Editing a nanobody against a phage Holliday junction resolvase

The starting design was a 116-residue nanobody (VHH), modelled against a phage Holliday junction resolvase from Brachybacterium.

Target: MQELVIRLGKPEWYSLNDRIHHYKRARIAKAVRGKAAMLARAHLAPVTGPCTVTAHIAYPRNGRADPHNAAVVKHILDGLTDAGIWADDDSTHIPAVAYRRDPATGTTGLWQVRLTITPTT

Starting design: EVQLVESGGGLVQAGGSLRLSCAASGSTSSWWNTGWYRQAPGKQRVVVASILDDGSTYYSNSVKGRFTISRDNAKNTVYLQMNSLKPEDTAVYYCWLSLKSRKAYWGQGTQVTVSS

Predicted structure:
Amino acid sequence: MQELVIRLGKPEWYSLNDRIHHYKRARIAKAVRGKAAMLARAHLAPVTGPCTVTAHIAYPRNGRADPHNAAVVKHILDGLTDAGIWADDDSTHIPAVAYRRDPATGTTGLWQVRLTITPTT
Amino acid sequence: EVQLVESGGGLVQAGGSLRLSCAASGSTSSWWNTGWYRQAPGKQRVVVASILDDGSTYYSNSVKGRFTISRDNAKNTVYLQMNSLKPEDTAVYYCWLSLKSRKAYWGQGTQVTVSS
């Protein structure tokens, strides 16, 4: 099992429930994907074979936000693909992502995504 | 095709130093990322240091300031200089190498044991 922690500020975050302009959404996606790729190159060793990915979402404050609406997780996973983390030639097998909540960051405007990557067998 | 061989592990007292080596054979002209991760019994794998193709280096917080990663391109070897070793650094240390083609290779691991 490996873990990657990504801290995101307000300009790097949106929810599926947000009504943001598609142009702004594209800019956030590019920034998050690029940040995730750089962090993954630095902090993750490549993996082979099938794995389970769990995204643990820490919001700035405790509340009832549904972690499945953390839209930036897709862009983070694209960044891991860009970083070459999935070492198998069959890179089409990005596993389904489970979503969980972590305790709040306690800092206004700060989200955290903690990915756990666990080989399944 | 690339093969990786780690060396330099062993038993050392706390506060001591070790230098790990990871020698790559074969074609590495297209290498992209390389680094060291460790795994202790019952613990998750943790990348402790990495070096990118542009020379940028990264360290986990637990080793920052104590460990130094470097690469000798003439010898196709990556080093991990480990200073001020602590019992918590006891683990099997593995090197890995990624190529720009997305191919990745791993070493067999070298045991580092830090006694108190």

All structures and outcomes were computed rather than measured, with each edit's effect inferred from a predicted interface. Numbering runs sequentially along each chain and follows no antibody scheme.

The nanobody sat against the end of a target helix (R41 to H43), the following loop (L44 to T48) and a neighbouring patch (T81 to G84). Its CDR1 and CDR2 loops gathered around target R41 and A42, while CDR3 and the framework covered target A45 and P46.

Round 1 tried W32L+L52P+D53Y. All three original residues met target R41: W32 through packing and a backbone hydrogen bond, L52 through packing, and D53 through a salt bridge. W32 also touched target A83. Compared with the start, the variant showed a loss of predicted affinity. P52 still met target R41, but L32 only grazed target D82 to G84, Y53 found no steady partner, and hydrogen bonds to target M1 and T81 disappeared. The sparser contact may have contributed.

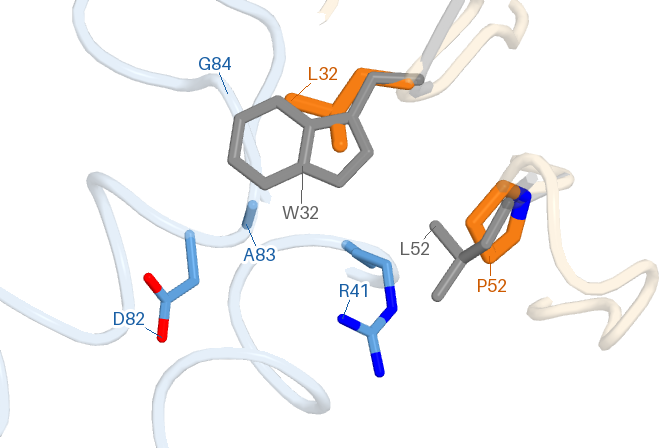
W32L+L52P near target R41 and A83, with old side chains overlaid in gray, new ones in orange and target residues in blue. These views use one predicted model apiece and draw its polar contacts as dashes; some don't hold up in repeat predictions, and the text doesn't count them.

Round 2 made W32E+R102N+A104Q. W32 had rested on target R41 and A83, R102 had hydrogen-bonded to the backbone of target T81, and A104 had touched target P46. With these installed, the nanobody was predicted to be a far inferior binder. It could not be placed reliably, so its contacts were unknown. Polar side chains may have suited the nonpolar target A83 and P46 poorly.

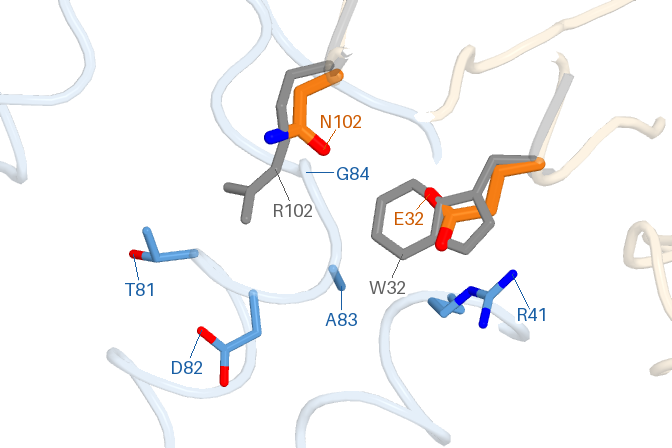
W32E+R102N overlaid on the earlier pose, near target R41 and T81.

Round 3 introduced L52P+Y58H+S98V, where the old residues touched target R41, A42 and, faintly, P46, respectively. These edits seemed to leave predicted affinity about where it was, and the starting design stayed. P52 and H58 kept the same partners, and V98 settled against target P46. Binder S50 gained a hydrogen bond and W106 reached target A87, but the bonds to target M1 and T81 were lost, so gains and losses may have cancelled.

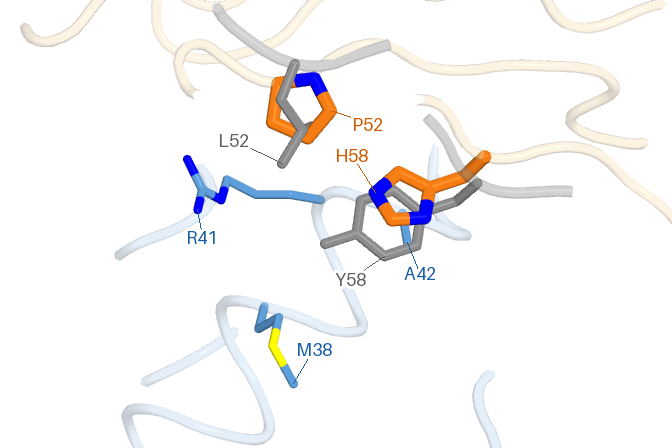
L52P+Y58H beside target R41 and A42.

Round 4 tested N33T+S50F+Y59F. N33 and Y59 had brushed target R41 and H43, while S50 had hydrogen-bonded to the backbone of target A42. The prediction placed the variant far below the best design so far, with no dependable pose. Phenylalanine lacks serine's hydroxyl and might have crowded the target helix.

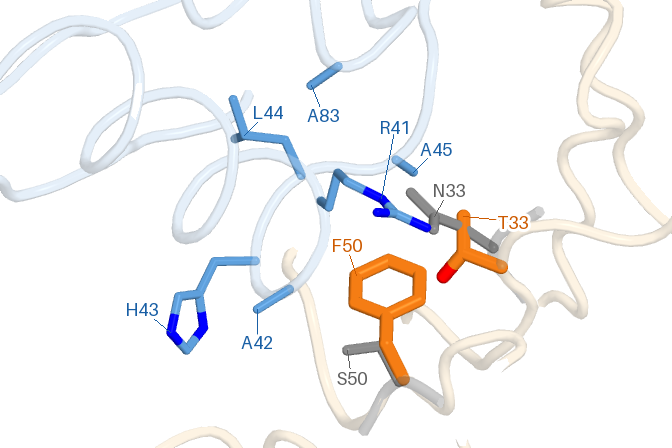
N33T+S50F overlaid on the earlier pose, near target R41 and A42.

Round 5 combined N33D+Y58Q+S98G. Y58 had lain against target A42, with N33 and S98 just reaching target R41 and P46. Relative to the best design so far, this binder showed a large loss of computed affinity. Its placement was too uncertain for contacts to explain why.

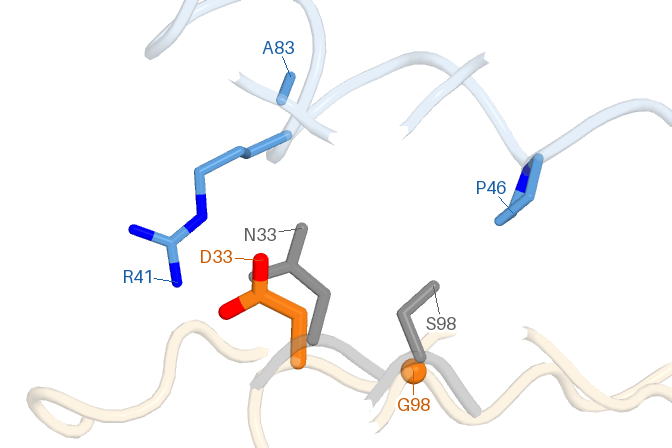
N33D+S98G overlaid on the earlier pose, near target R41 and P46.

Round 6 made S50Y+L52V+S98D, altering the hydrogen-bond partner of target A42, a contact with target R41 and a light touch on target P46. So edited, the nanobody was expected to be a much poorer binder, and no clear pose emerged. Bulk at binder position 50, or a charge beside the target's proline ring, could have been responsible.

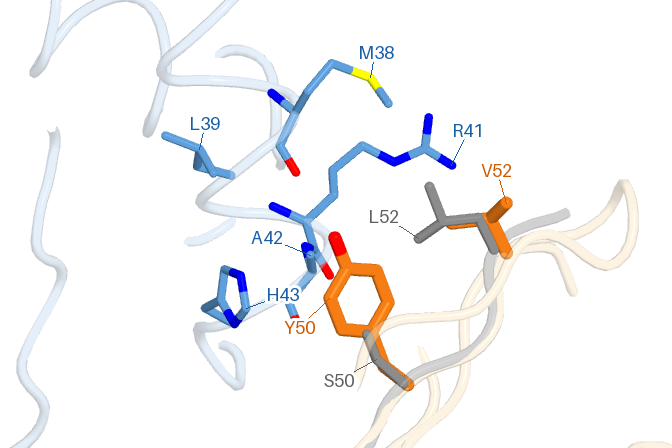
S50Y+L52V overlaid on the earlier pose, near target R41 and A42.

Round 7 tried N33W+S50E+W96Y. N33 had grazed target R41, S50 had bonded to target A42, and W96 had covered target A45 and P46. The edits appeared to leave modelled affinity far lower, with the pose unresolved. Every larger replacement for S50 had now accompanied a steep drop, suggesting a tight space, although none was tested alone.

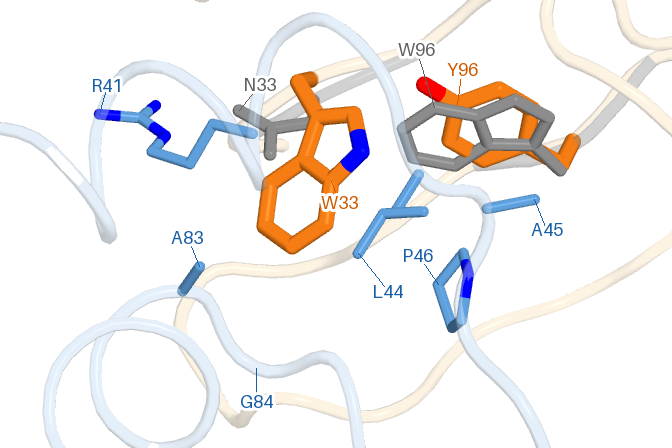
N33W+W96Y overlaid on the earlier pose, near target R41, A45 and P46.

Round 8 brought together W32L+L52P+Y58H. W32 had met target R41 and A83, L52 target R41, and Y58 target A42. The prediction put this variant above the best design so far, and all three edits were carried forward. L32 rested on target A83, P52 and H58 kept their predecessors' partners, and S50 gained a hydrogen bond to the backbone of target R41. The bonds to target M1 and T81 were again lost, so they seemed dispensable. Each edit had appeared earlier in a set that brought no gain, which suggested that the combination mattered.

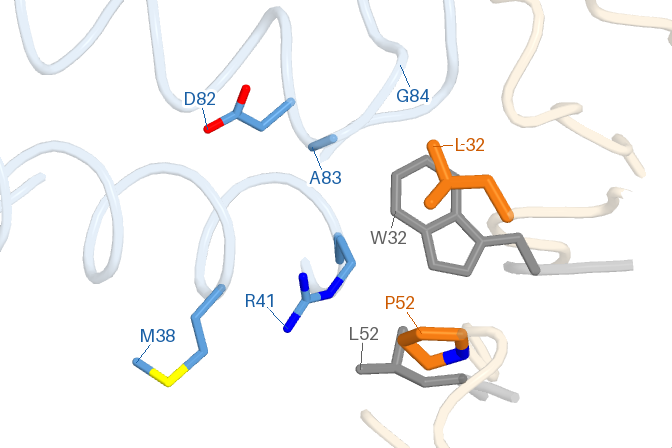
W32L+L52P beside target R41 and A83.

Round 9 added N33S+D53Y+S98V. In the new background, N33 had hydrogen-bonded to the backbone of target R41, D53 had lacked a steady partner, and S98 had skimmed target P46 and G84. Against the best design so far, this binder showed a gain in predicted affinity, and its edits were kept. S33 and Y53 both lay against target R41, and V98 against target P46. Binder P52 also reached target A42 and R102 met target G84, while Y37 left target A45 and S50 lost its added bond. Valine plausibly suited the nonpolar proline, and a tyrosine ring can lie along an arginine, but no single edit could be credited.

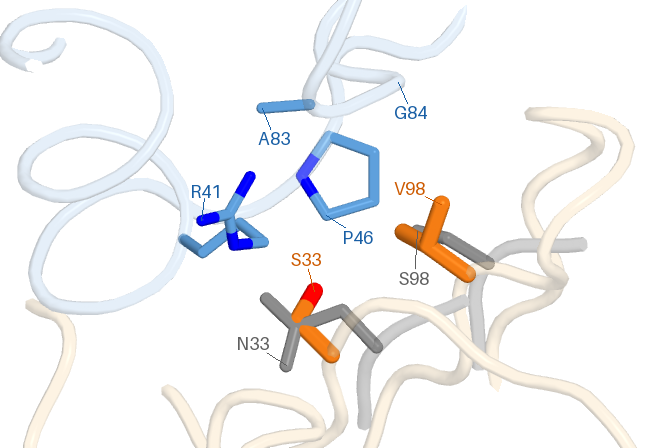
N33S+S98V beside target R41 and P46.

Round 10 applied S33N+P52N+A104F to that design. S33 had touched target R41, P52 target R41 and A42, and A104 target P46. With these in place, the nanobody was predicted to bind far more weakly and had no trustworthy pose. Phenylalanine may have been too large for the space alanine filled.

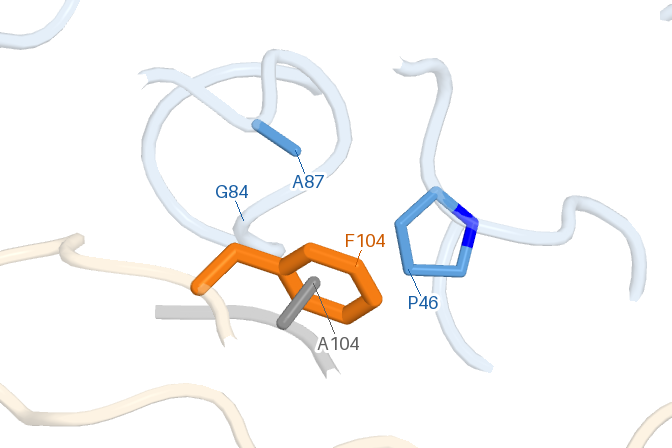
A104F near target P46, G84 and A87.

Round 11 tested P52K+Y53W+R102H. P52 and Y53 had both met target R41. R102 had lain along target T81, D82 and G84, forming a salt bridge with that aspartate despite the like charge of target R33 nearby. Computed affinity appeared to end up much lower, and the placement was uncertain. Losing the salt bridge and putting a positive lysine near target R41 were both plausible costs.

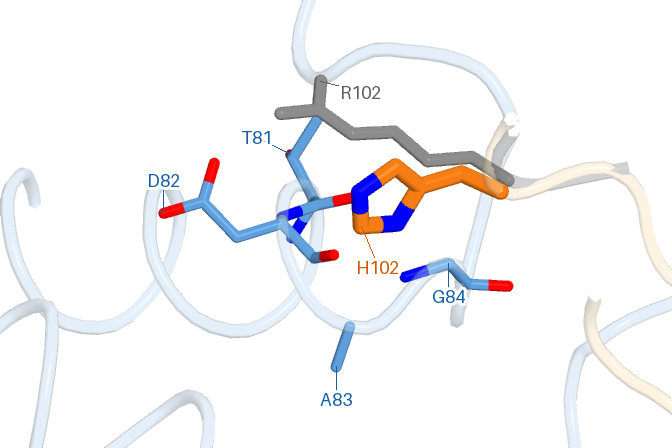
R102H overlaid on the earlier pose, near target T81 and D82.

Round 12 made Y53E+R102Y+A104F, replacing partners of target R41, D82 and P46, respectively. The prediction ranked it far beneath the best design so far, without a reliable pose. Tyrosine cannot supply arginine's charge, and bulk at binder position 104 may again have interfered.

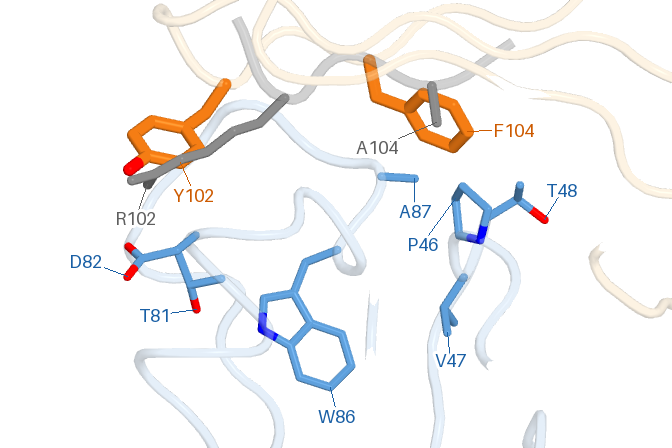
R102Y+A104F near target P46, T81 and D82.

Round 13 tried P52F+Y53M+V98S. P52 had touched target R41 and A42, Y53 target R41, and V98 target P46. Compared with the best design so far, the variant lost a great deal of predicted affinity. Its contacts could not be read, but proline restricts a backbone, and removing it may have loosened CDR2.

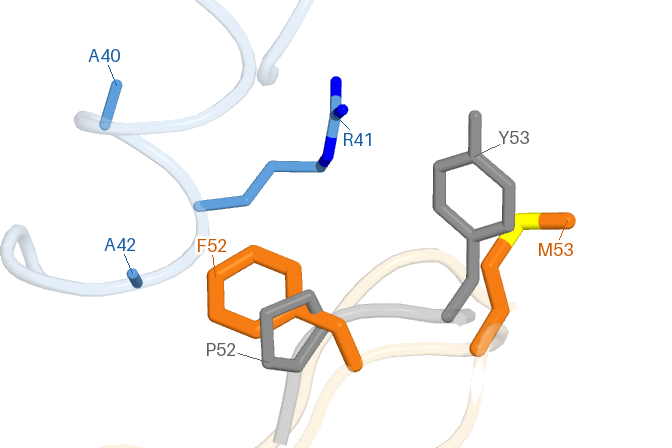
P52F+Y53M overlaid on the earlier pose, near target R41 and A42.

Round 14 introduced L32H+P52Y+Y53A, where L32 had rested on target A83 and the other two on target R41. Carrying these edits, the nanobody was expected to be a far worse binder. No convincing pose formed, perhaps because position 52 had again grown bulky while its neighbour lost its ring.

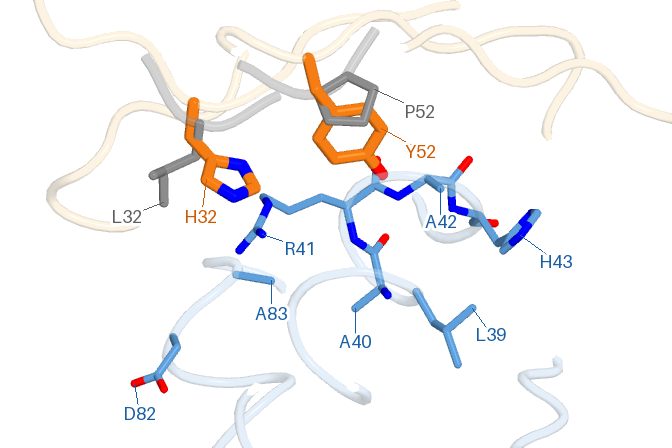
L32H+P52Y overlaid on the earlier pose, near target R41, A42 and A83.

Round 15 restored three starting residues with Y53D+H58Y+V98S, at positions touching target R41, A42 and P46. The prediction set it far below the best design so far. D53 formed a salt bridge with target R41, Y58 met target A42, and R102 regained its bond to target T81, but S98 only brushed target P46, A83 and G84. The recovered polar contacts apparently did not make up for what Y53, H58 and V98 had provided together.

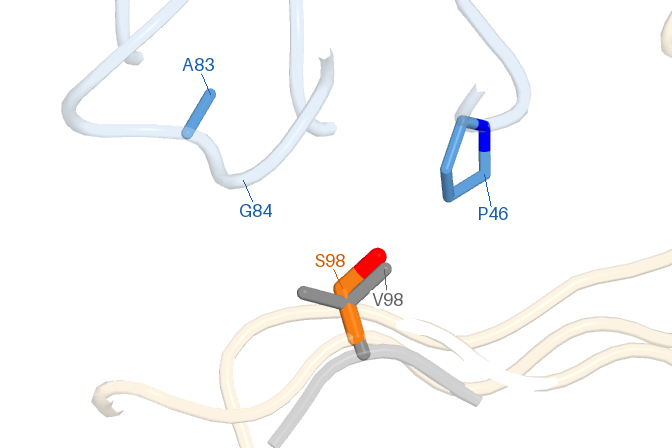
V98S beside target P46, A83 and G84.

Round 16 tested P52F+H58F+V98W. P52 had met target R41 and A42, H58 target A42, and V98 target P46. Next to the best design so far, this binder showed a steep fall in predicted affinity and could not be positioned with confidence. The larger rings may have overfilled the interface.

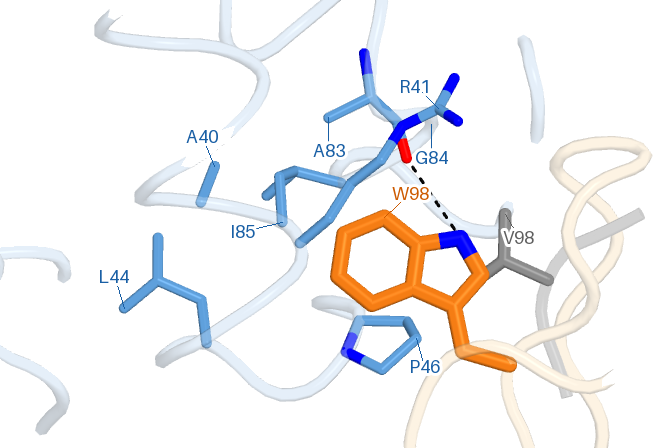
V98W near target L44, P46 and G84.

The best design overall came from round 9 and carried W32L+N33S+L52P+D53Y+Y58H+S98V. It was predicted to bind far better than the start, with moderate confidence in the modelled interface.

Final design: EVQLVESGGGLVQAGGSLRLSCAASGSTSSWLSTGWYRQAPGKQRVVVASIPYDGSTHYSNSVKGRFTISRDNAKNTVYLQMNSLKPEDTAVYYCWLVLKSRKAYWGQGTQVTVSS

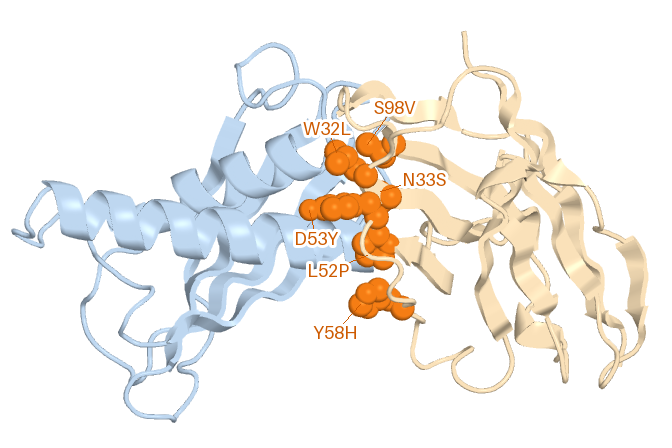
The final complex, with the target pale blue, the binder pale orange and side chains that differ from the start as orange spheres.

Against this target, the predictions favored close packing around two places. At target R41 and A42, they favored small serines at binder positions 33 and 50, the latter bonding to the target backbone, together with a compact P52 and the rings of Y53 and H58. Around target A45 and P46, they favored a nonpolar cover of binder V47, W96, V98, A104 and W106. Alongside these, binder L32 offered a nonpolar partner to target A83, and R102 a positive charge to target D82.

Because edits always came in groups, advice on any one position remained tentative. The predictions went against sets that enlarged binder S50 or A104, put a large side chain at 52, replaced R102, or placed glycine, aspartate or tryptophan at 98. Overall, they favored side chains that fitted the available surface over extra bulk or a salt bridge to target R41.